The target was a diphosphoinositol-polyphosphate diphosphatase from Mesorhabditis, possibly just one domain of it, and the binder was a 71-residue minibinder.

Target sequence: MDESLIASTSSLSSSSSSTISSTICGGKPLWKQSKHNGERLLDRDGYRQRAAALCLRRGQKSIEVLLINGGTEGEWVVPGGGVERAESPLDAAVRELEEEAGVRGDVLGTIGVFEEGHRKRRSSLVVLSPKEELKVWEEGALGRQRRWMSMDEAILLVKDSHKPILQAIPYN

Starting design: MDNKVTIVFDVIKNNGKKVRFSLEGEVYEYDIKTDKVTKLNRYTDEPLPATPEQEEKAKKYAHFYLALTGN

Modelled complex:
């Protein structure tokens, strides 16, 4: 096992995980390289089924959402991924939140569907409440970061293609 | 560009007995005591007919809202 992977989980330090060259190939972060690209479910019209994990909590002034970095500096994204065989979209959101953001969440419900027409992807927008925030998690061990943000900050910082997801949340 | 979200959920009024909210462009009022939802004309508050699917979905979102905000 590469010791650099272990070091990237210890303080959630961005500097140690961003400088581990043996775990980066082709300019891609390790958590993207290690992603499973196995069988994915398709809808009847050929869109790939995905789930987005909208992990929400009450902050002092506003509802906050948990985002993860997307792979380029300064880019934040909503956690999510493909629905697997024999898995509901709700279960996929729970699994992806834990894998990508290190949070075990309870499903509160769904808001709706996010479609990316050019990519033929259809994501169920699943709302989760945080039950437990793990200090060490699968993609965190590979250098991925998580950040709680106010909804206003999150809308500003999330990648452009994900802004409609956050804008659909009635947080004010 | 084809990135879009289908659904807008918005709470209009919550007086502790009833929750008024919009869902998918329609207005609803959820009665906490009776667990019933009524589709409404947004300008006159008169009841409108709702399909069984609309009622079921609106009630589901009302329950979600209450769980999220009721702690």
């Amino acid at each position: 096992m590469d010791e650099s992977l272990i070091a990237s989980t210890s303080s959630l330090s961005s500097s140690s995980s961003s400088t581990i060259s043996s775990t980066i190939c082709g300019g891609k972060p390790l958590w993207k390289q290690s992603k499973h690209n196995g069988e994915r479910l398709l809808d009847r019209d050929g869109y790939r089924q995905r789930a987005a994990a909208l992990c929400l909590r009450r902050g002092q002034k506003s509802i906050e959402v948990l985002l993860i970095n997307g792979g380029t500096e300064g880019e934040w994204v909503v956690p999510g991924g493909g629905v697997e065989r024999a898995e509901s979209p709700l279960d996929a959101a729970v699994r992806e939140l834990e894998e990508e953001a290190g949070v075990r969440g309870d499903v509160l419900g769904t808001i709706g569907v996010f479609e990316e027409g050019h990519r033929k992807r259809r994501s169920s927008l699943v709302v989760l409440s945080p039950k437990e925030e793990l200090k060490v998690w699968e993609e965190g061990a590979l250098g991925r970061q998580r950040r709680w943000m106010s909804m206003d900050e999150a809308i500003l910082l999330v990648k452009d293609s994900h802004k409609p997801i956050l804008q659909a949340i009635p947080y004010n | 560009m084809d990135n879009k979200v289908t659904i807008v959920f918005d709470v209009i009024k919550n007086n502790g007995k009833k929750v008024r909210f919009s869902l998918e462009g329609e207005v609803y009022e959820y009665d906490i005591k009776t667990d019933k939802v009524t589709k409404l004309n947004r300008y006159t508050d008169e009841p409108l007919p709702a399909t069984p699917e609309q009622e079921e979905k609106a009630k589901k979102y009302a329950h979600f809202y209450l769980a999220l905000t009721g702690n």

The binder's first strand lay alongside a target strand, with backbone hydrogen bonds from binder K4 to target E115 and from binder T6 to target V113. Binder V5 nestled among target F114, L125, P164 and I165. From the binder's helix, Y61, F64 and L68 covered a largely nonpolar patch spanning target L108 to I111 and V127.

All structures and outcomes here came from computational prediction, not measurement. Substitutions were always in the binder, and each variant was built on, and compared with, the best design so far.

## Positions 1, 3 and 64

Changing M to Q at position 1, N to E at position 3 and F to D at position 64 gave a poorer predicted binder. The model could not place it reliably. N3 had rested against target F114 and E116, so a glutamate might have been repelled, but no single substitution could be blamed.

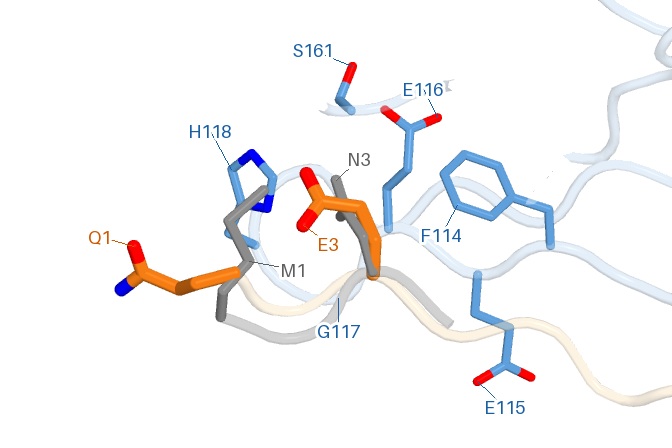
M to Q at position 1 and N to E at position 3 near target F114 to H118, with old side chains gray, new ones orange and target residues blue. Only one of the repeated predictions is pictured each time, with dashes for its possible hydrogen bonds; some don't hold up in repeat predictions, and the text doesn't count them.

## Positions 4, 64 and 68

K to W at position 4, F to T at position 64 and L to K at position 68 were together computed to be unfavorable. Again the placement was uncertain. Both helix substitutions put polar groups where hydrophobic ones had met target L108, a possible cost. The starting design stayed.

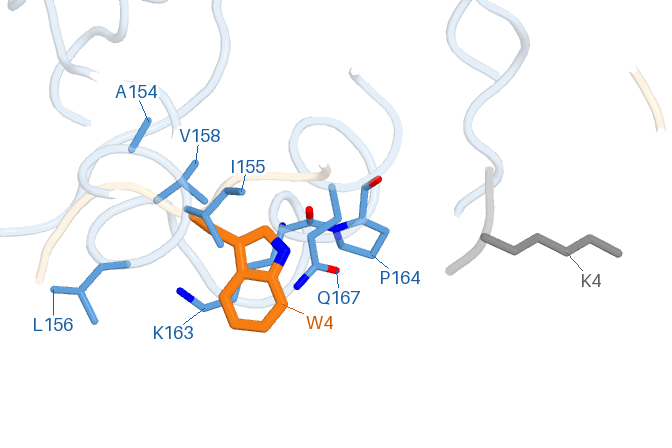
K to W at position 4, with the variant laid onto the earlier pose, and target K163, P164 and Q167.

## Positions 10, 61 and 64

Predicted affinity increased with D to E at position 10, Y to M at position 61 and F to D at position 64. Locally, contacts thinned: E10 lost a faint contact with target P170, M61 gave up the tyrosine's hydrogen bond to target I111, and D64 kept only target L108.

However, binder V8 took over from I7 against target I111 and G112 and added a backbone hydrogen bond to I111. Smaller helix side chains may have let the strand pairing extend. All three substitutions were carried forward.

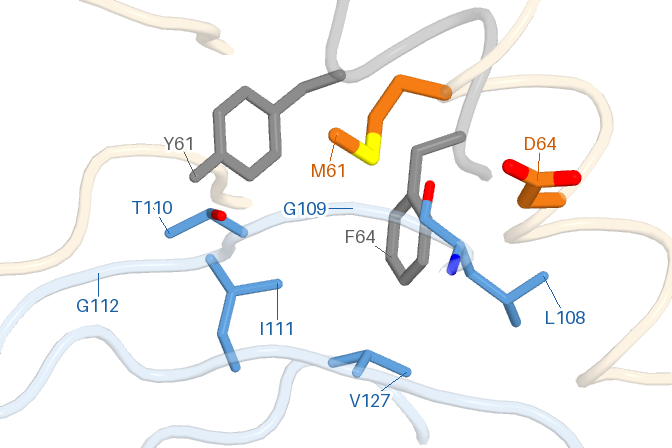
Y to M at position 61 and F to D at position 64 beside target L108 to G112 and V127.

## Position 64

D to L at position 64 brought a predicted gain. Leucine kept the contact with target L108 and reached V127, while binder L68 met target P170, although some contacts elsewhere lapsed. A hydrocarbon probably suited this greasy patch better than a carboxylate, which is costly to strip of water. Leucine was kept.

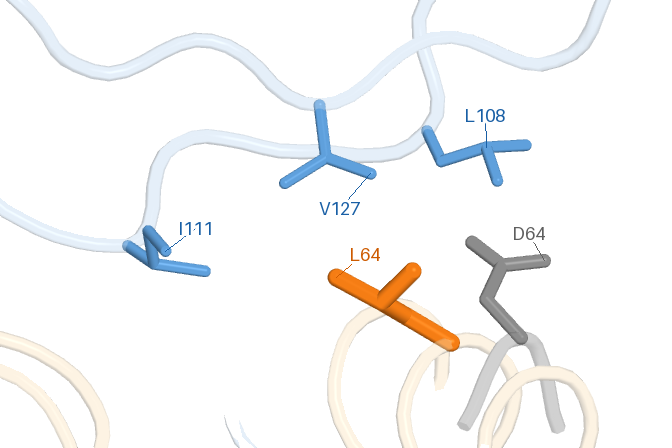
D to L at position 64 among target L108, I111 and V127.

## Positions 45, 61 and 64

Combining D to G at position 45, M to Y at position 61 and L to F at position 64 caused a large predicted loss. Position 45 stayed off the interface. Both restored rings reached target I111, but binder V8, F9 and L68 lost contacts with target G112, I111 and P170, respectively. The rings may have crowded their neighbors away.

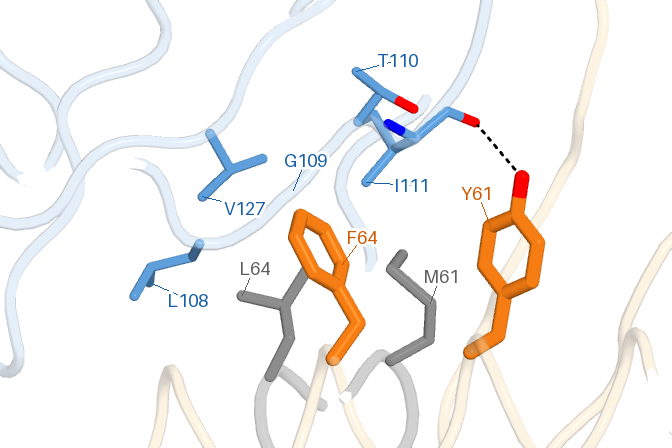
M to Y at position 61 and L to F at position 64 beside target L108 to I111 and V127.

## Position 3

N to S at position 3 left predicted affinity about the same. Serine still met target F114 but no longer E116, suggesting that the latter contact mattered little. Asparagine stayed.

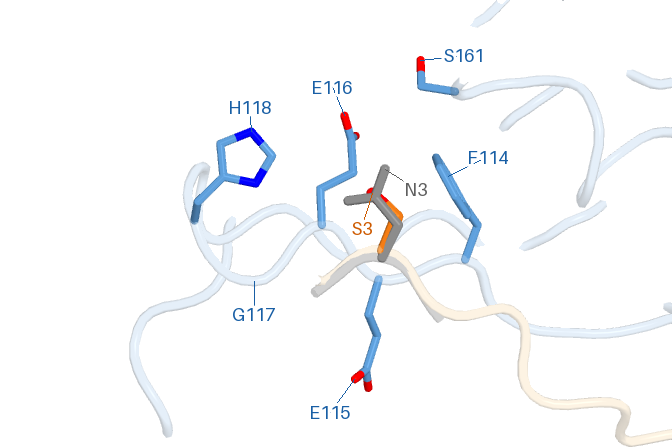
N to S at position 3 near target F114 and E116.

## Position 8

V to A at position 8 was strongly disfavored by the calculation. The backbone hydrogen bond to target I111 survived, but the side-chain packing against target I111 and G112 vanished. A lone methyl group was apparently too small to fill the space beside the glycine.

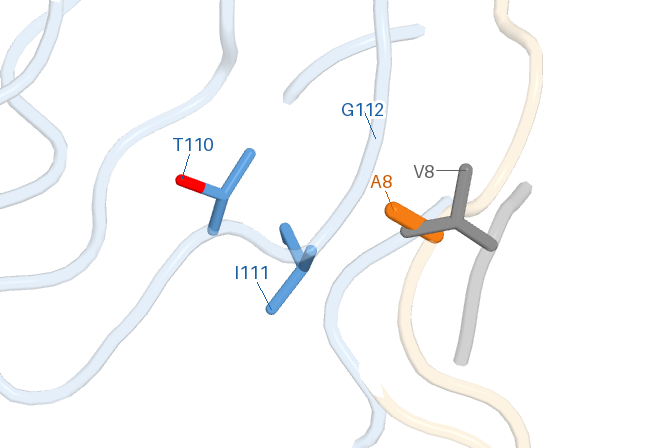
V to A at position 8 beside target T110, I111 and G112.

## Position 69

T to I at position 69 made a better predicted binder. This helix residue shifted its contact from target Y171 to the terminal N172. Extra nonpolar surface may have helped, though the contacts offered no clear explanation. Isoleucine was carried forward.

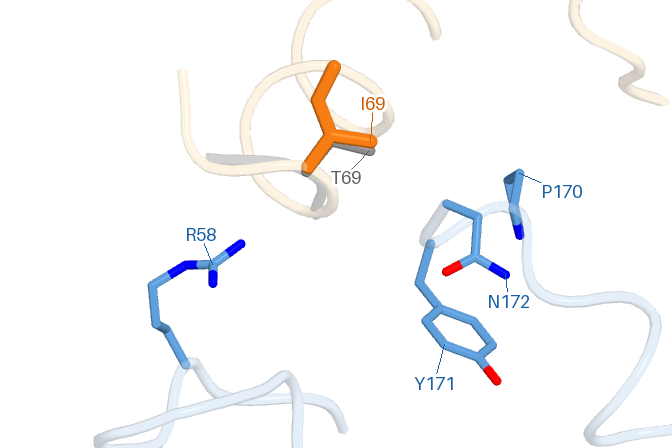
T to I at position 69 near target P170, Y171 and N172.

## Position 65

Y to K at position 65 was computed to be roughly neutral. Tyrosine had only grazed target P170 and N172, whereas lysine hydrogen-bonded to their backbones. Such bonds may gain little where water competes for them. Tyrosine stayed.

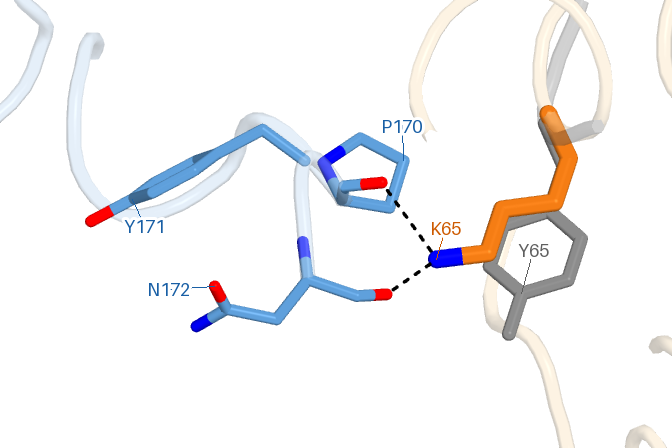
Y to K at position 65 near target P170 to N172.

## Positions 6, 61 and 70

With T to I at position 6, M to Y at position 61 and G to R at position 70, predicted affinity decreased sharply. No dependable binding arrangement emerged. M61 had lain against target G109 and G70 near target R58, so added bulk and like charge were both suspects.

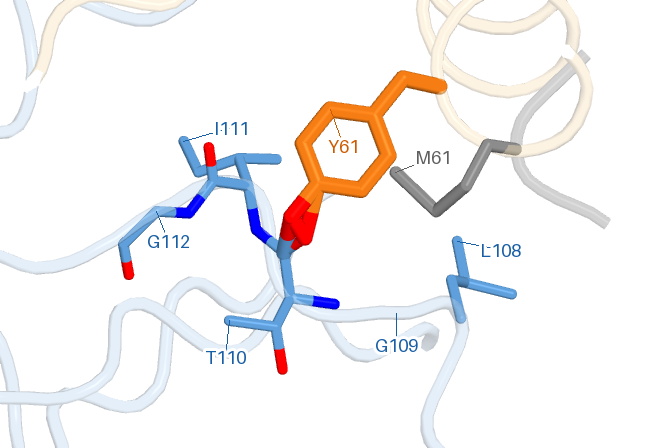
M to Y at position 61 beside target L108 to G112.

## Positions 6, 8 and 60

T to I at position 6, V to T at position 8 and K to R at position 60 were jointly favored by the calculation. I6 preserved the backbone bond to target V113 and leaned against target E115, as did binder K4. T8 kept valine's branched shape and backbone bond, and gained hydrogen bonds to the backbones of target I111 and G112, presumably through its hydroxyl. R60, like the lysine, merely brushed target L108.

A tighter strand pairing was the likely reason, though no substitution was isolated. This became the best design so far.

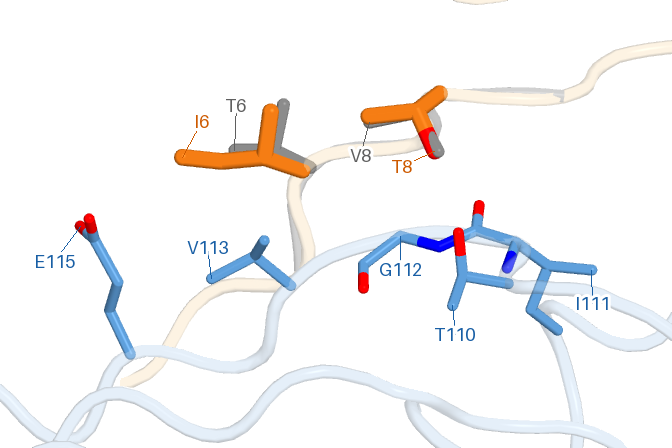
T to I at position 6 and V to T at position 8 along target T110 to V113 and E115.

## Position 7

I to L at position 7 was computed to be very unfavorable. Both isomers only skimmed target I111 and G112, leucine also grazing A168. Yet binder F9 lost its backbone bond to target I111, and binder L68 its bond to target R58. Isoleucine's branching near the backbone suits strands and may have held this segment in shape.

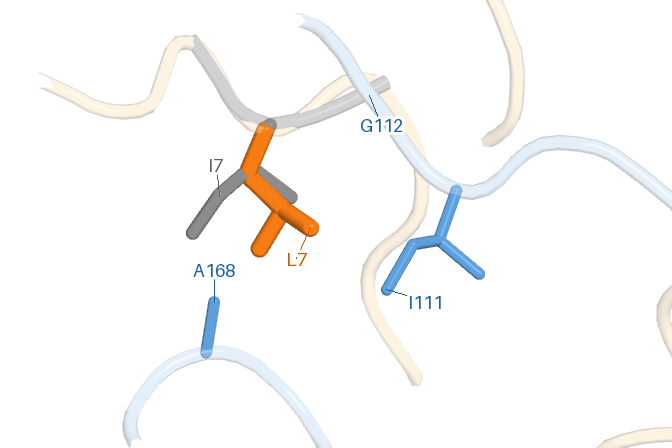
I to L at position 7 near target I111, G112 and A168.

## Positions 61, 67 and 70

A much poorer predicted binder resulted from M to Y at position 61, A to E at position 67 and G to R at position 70. Tyrosine engaged target T110 and I111, but the backbones at binder positions 67 and 68 lost their hydrogen bonds to target R58. The new R70 also brought positive charge close to that arginine, plausibly unsettling the helix end.

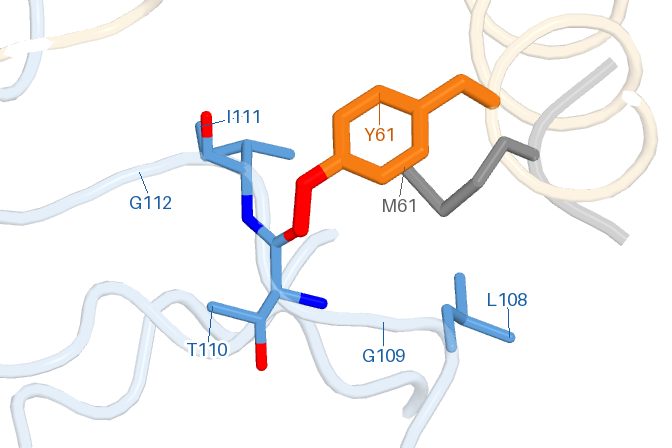
M to Y at position 61 next to target G109, T110 and I111.

## Positions 61, 67 and 69

M to S at position 61, A to F at position 67 and I to V at position 69 produced a large predicted loss. F67 reached target I63 and L108, and V69 made a backbone bond to target N172. But serine no longer reached the target, binder T8 lost a hydrogen bond to target I111, and binder F9 and L68 left target P170 and L56, respectively. The new contacts apparently could not compensate.

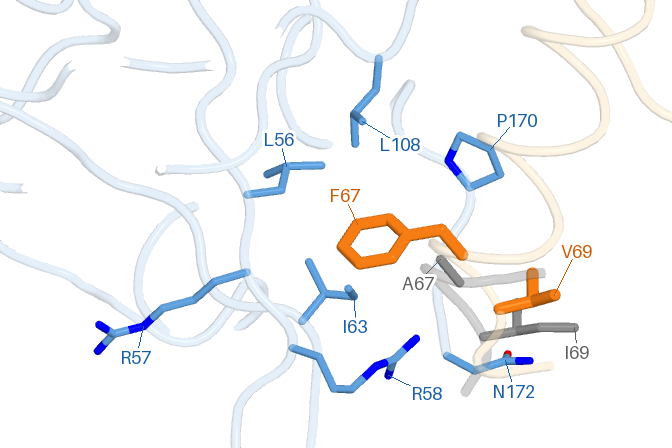
A to F at position 67 and I to V at position 69 near target R58, I63, L108 and N172.

## Position 61

M to Y at position 61, on its own, greatly decreased predicted affinity. Methionine had sat against target G109, while tyrosine made only glancing contact with target T110 and I111. Binder T8 lost its bond to target G112, binder L64 left target V127, and binder L68 lost its bond to target R58. The rigid ring seemed to displace its neighbors, consistent with the losses in every variant that had restored it.

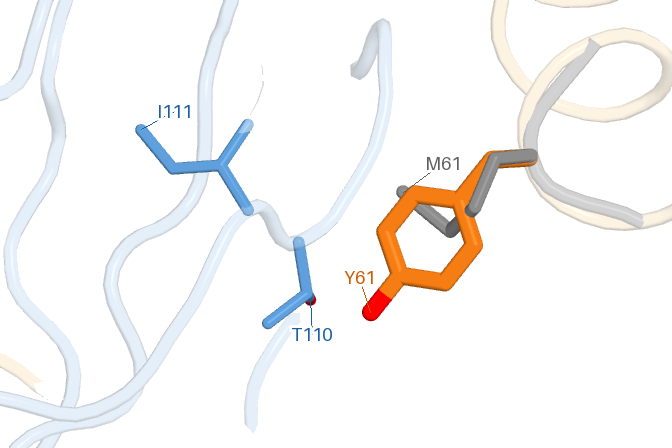
M to Y at position 61 near target T110 and I111, with the old binder laid onto the new pose.

## Positions 4, 7 and 70

The calculation strongly disfavored K to Y at position 4, I to M at position 7 and G to P at position 70. The complex could not be modelled with confidence. Tyrosine could not supply K4's salt bridge to target E115, methionine lacked isoleucine's branching, and proline restricted the backbone near target R58. Any of these might have contributed.

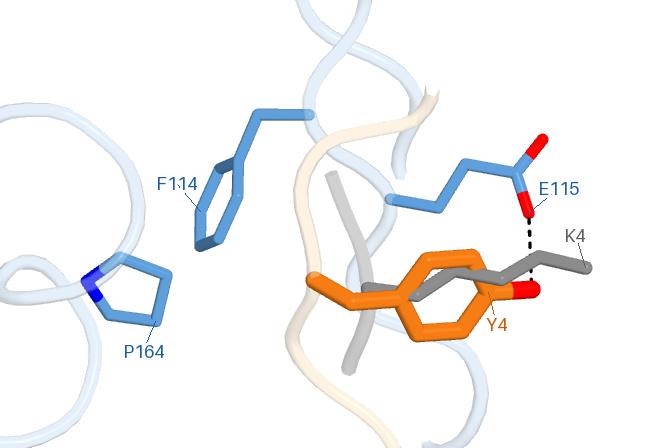
K to Y at position 4 near target F114, E115 and P164.

## Positions 8, 64 and 69

T to L at position 8, L to F at position 64 and I to V at position 69 gave a far poorer predicted binder. Its position on the target was unresolved. Leucine had no hydroxyl to offer the backbone of target I111 and G112, and phenylalanine added bulk by target L108, but their effects could not be separated.

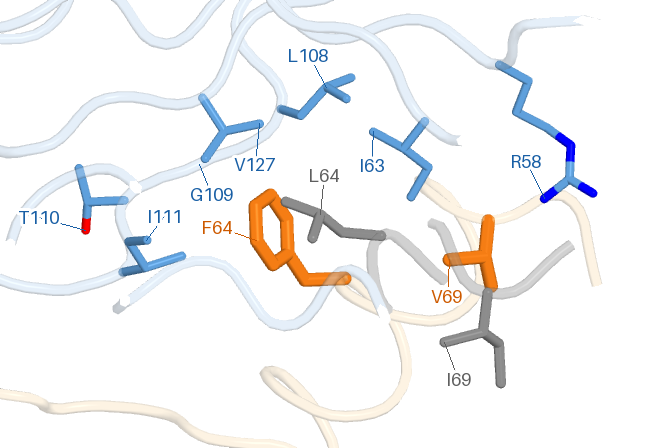
L to F at position 64 and I to V at position 69, with target L108, V127 and R58.

## Position 69

I to Y at position 69 led to a steep predicted loss. Where isoleucine had made only light contacts, tyrosine lay against target P170 and Y171 and hydrogen-bonded to the P170 backbone. Binder L68 lost its own contact with P170, so the ring may have displaced a more useful neighbor.

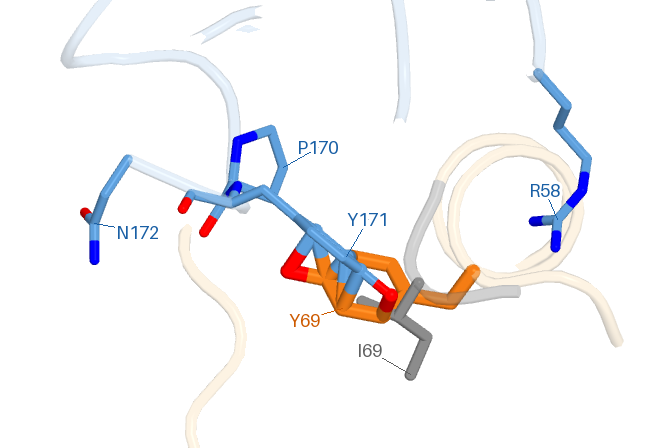
I to Y at position 69 near target R58 and P170 to N172.

## What the predictions favored

The best design overall came from the variant at positions 6, 8 and 60. It was a far better predicted binder than the start, with a confidently modelled interface, and differed by I6, T8, E10, R60, M61, L64 and I69.

Final design: MDNKVIITFEVIKNNGKKVRFSLEGEVYEYDIKTDKVTKLNRYTDEPLPATPEQEEKAKRMAHLYLALIGN

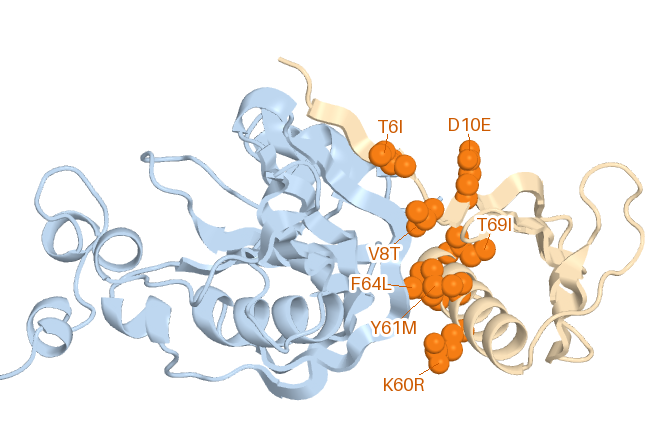
The whole final complex, with the target pale blue, the binder pale orange and side chains that differ from the start as orange spheres.

The predictions favored backbone pairing of binder positions 4, 6, 8 and 9 with the target strand from I111 to E115. The preferred design had lysine at 4 to meet target E115, valine at 5 against target P164 and I165, isoleucine at 6 and 7, and phenylalanine at 9 against target P170. Position 8 called for a small branched side chain, with threonine offering extra hydrogen bonds.

On the helix, they favored moderately sized hydrophobic side chains: methionine at 61 by target G109, leucine at 64 by target L108 and V127, leucine at 68 by target L56, I63 and P170, and isoleucine at 69. The backbone at 67 and 68 held target R58.

Tyrosine at 61 or 69, leucine at 7, alanine at 8 and aspartate at 64 were each disfavored relative to those choices, and arginine at 70 was suspect, though never tested alone. Bulky side chains that added contacts of their own tended to be predicted losses when their neighbors lost hold of the target.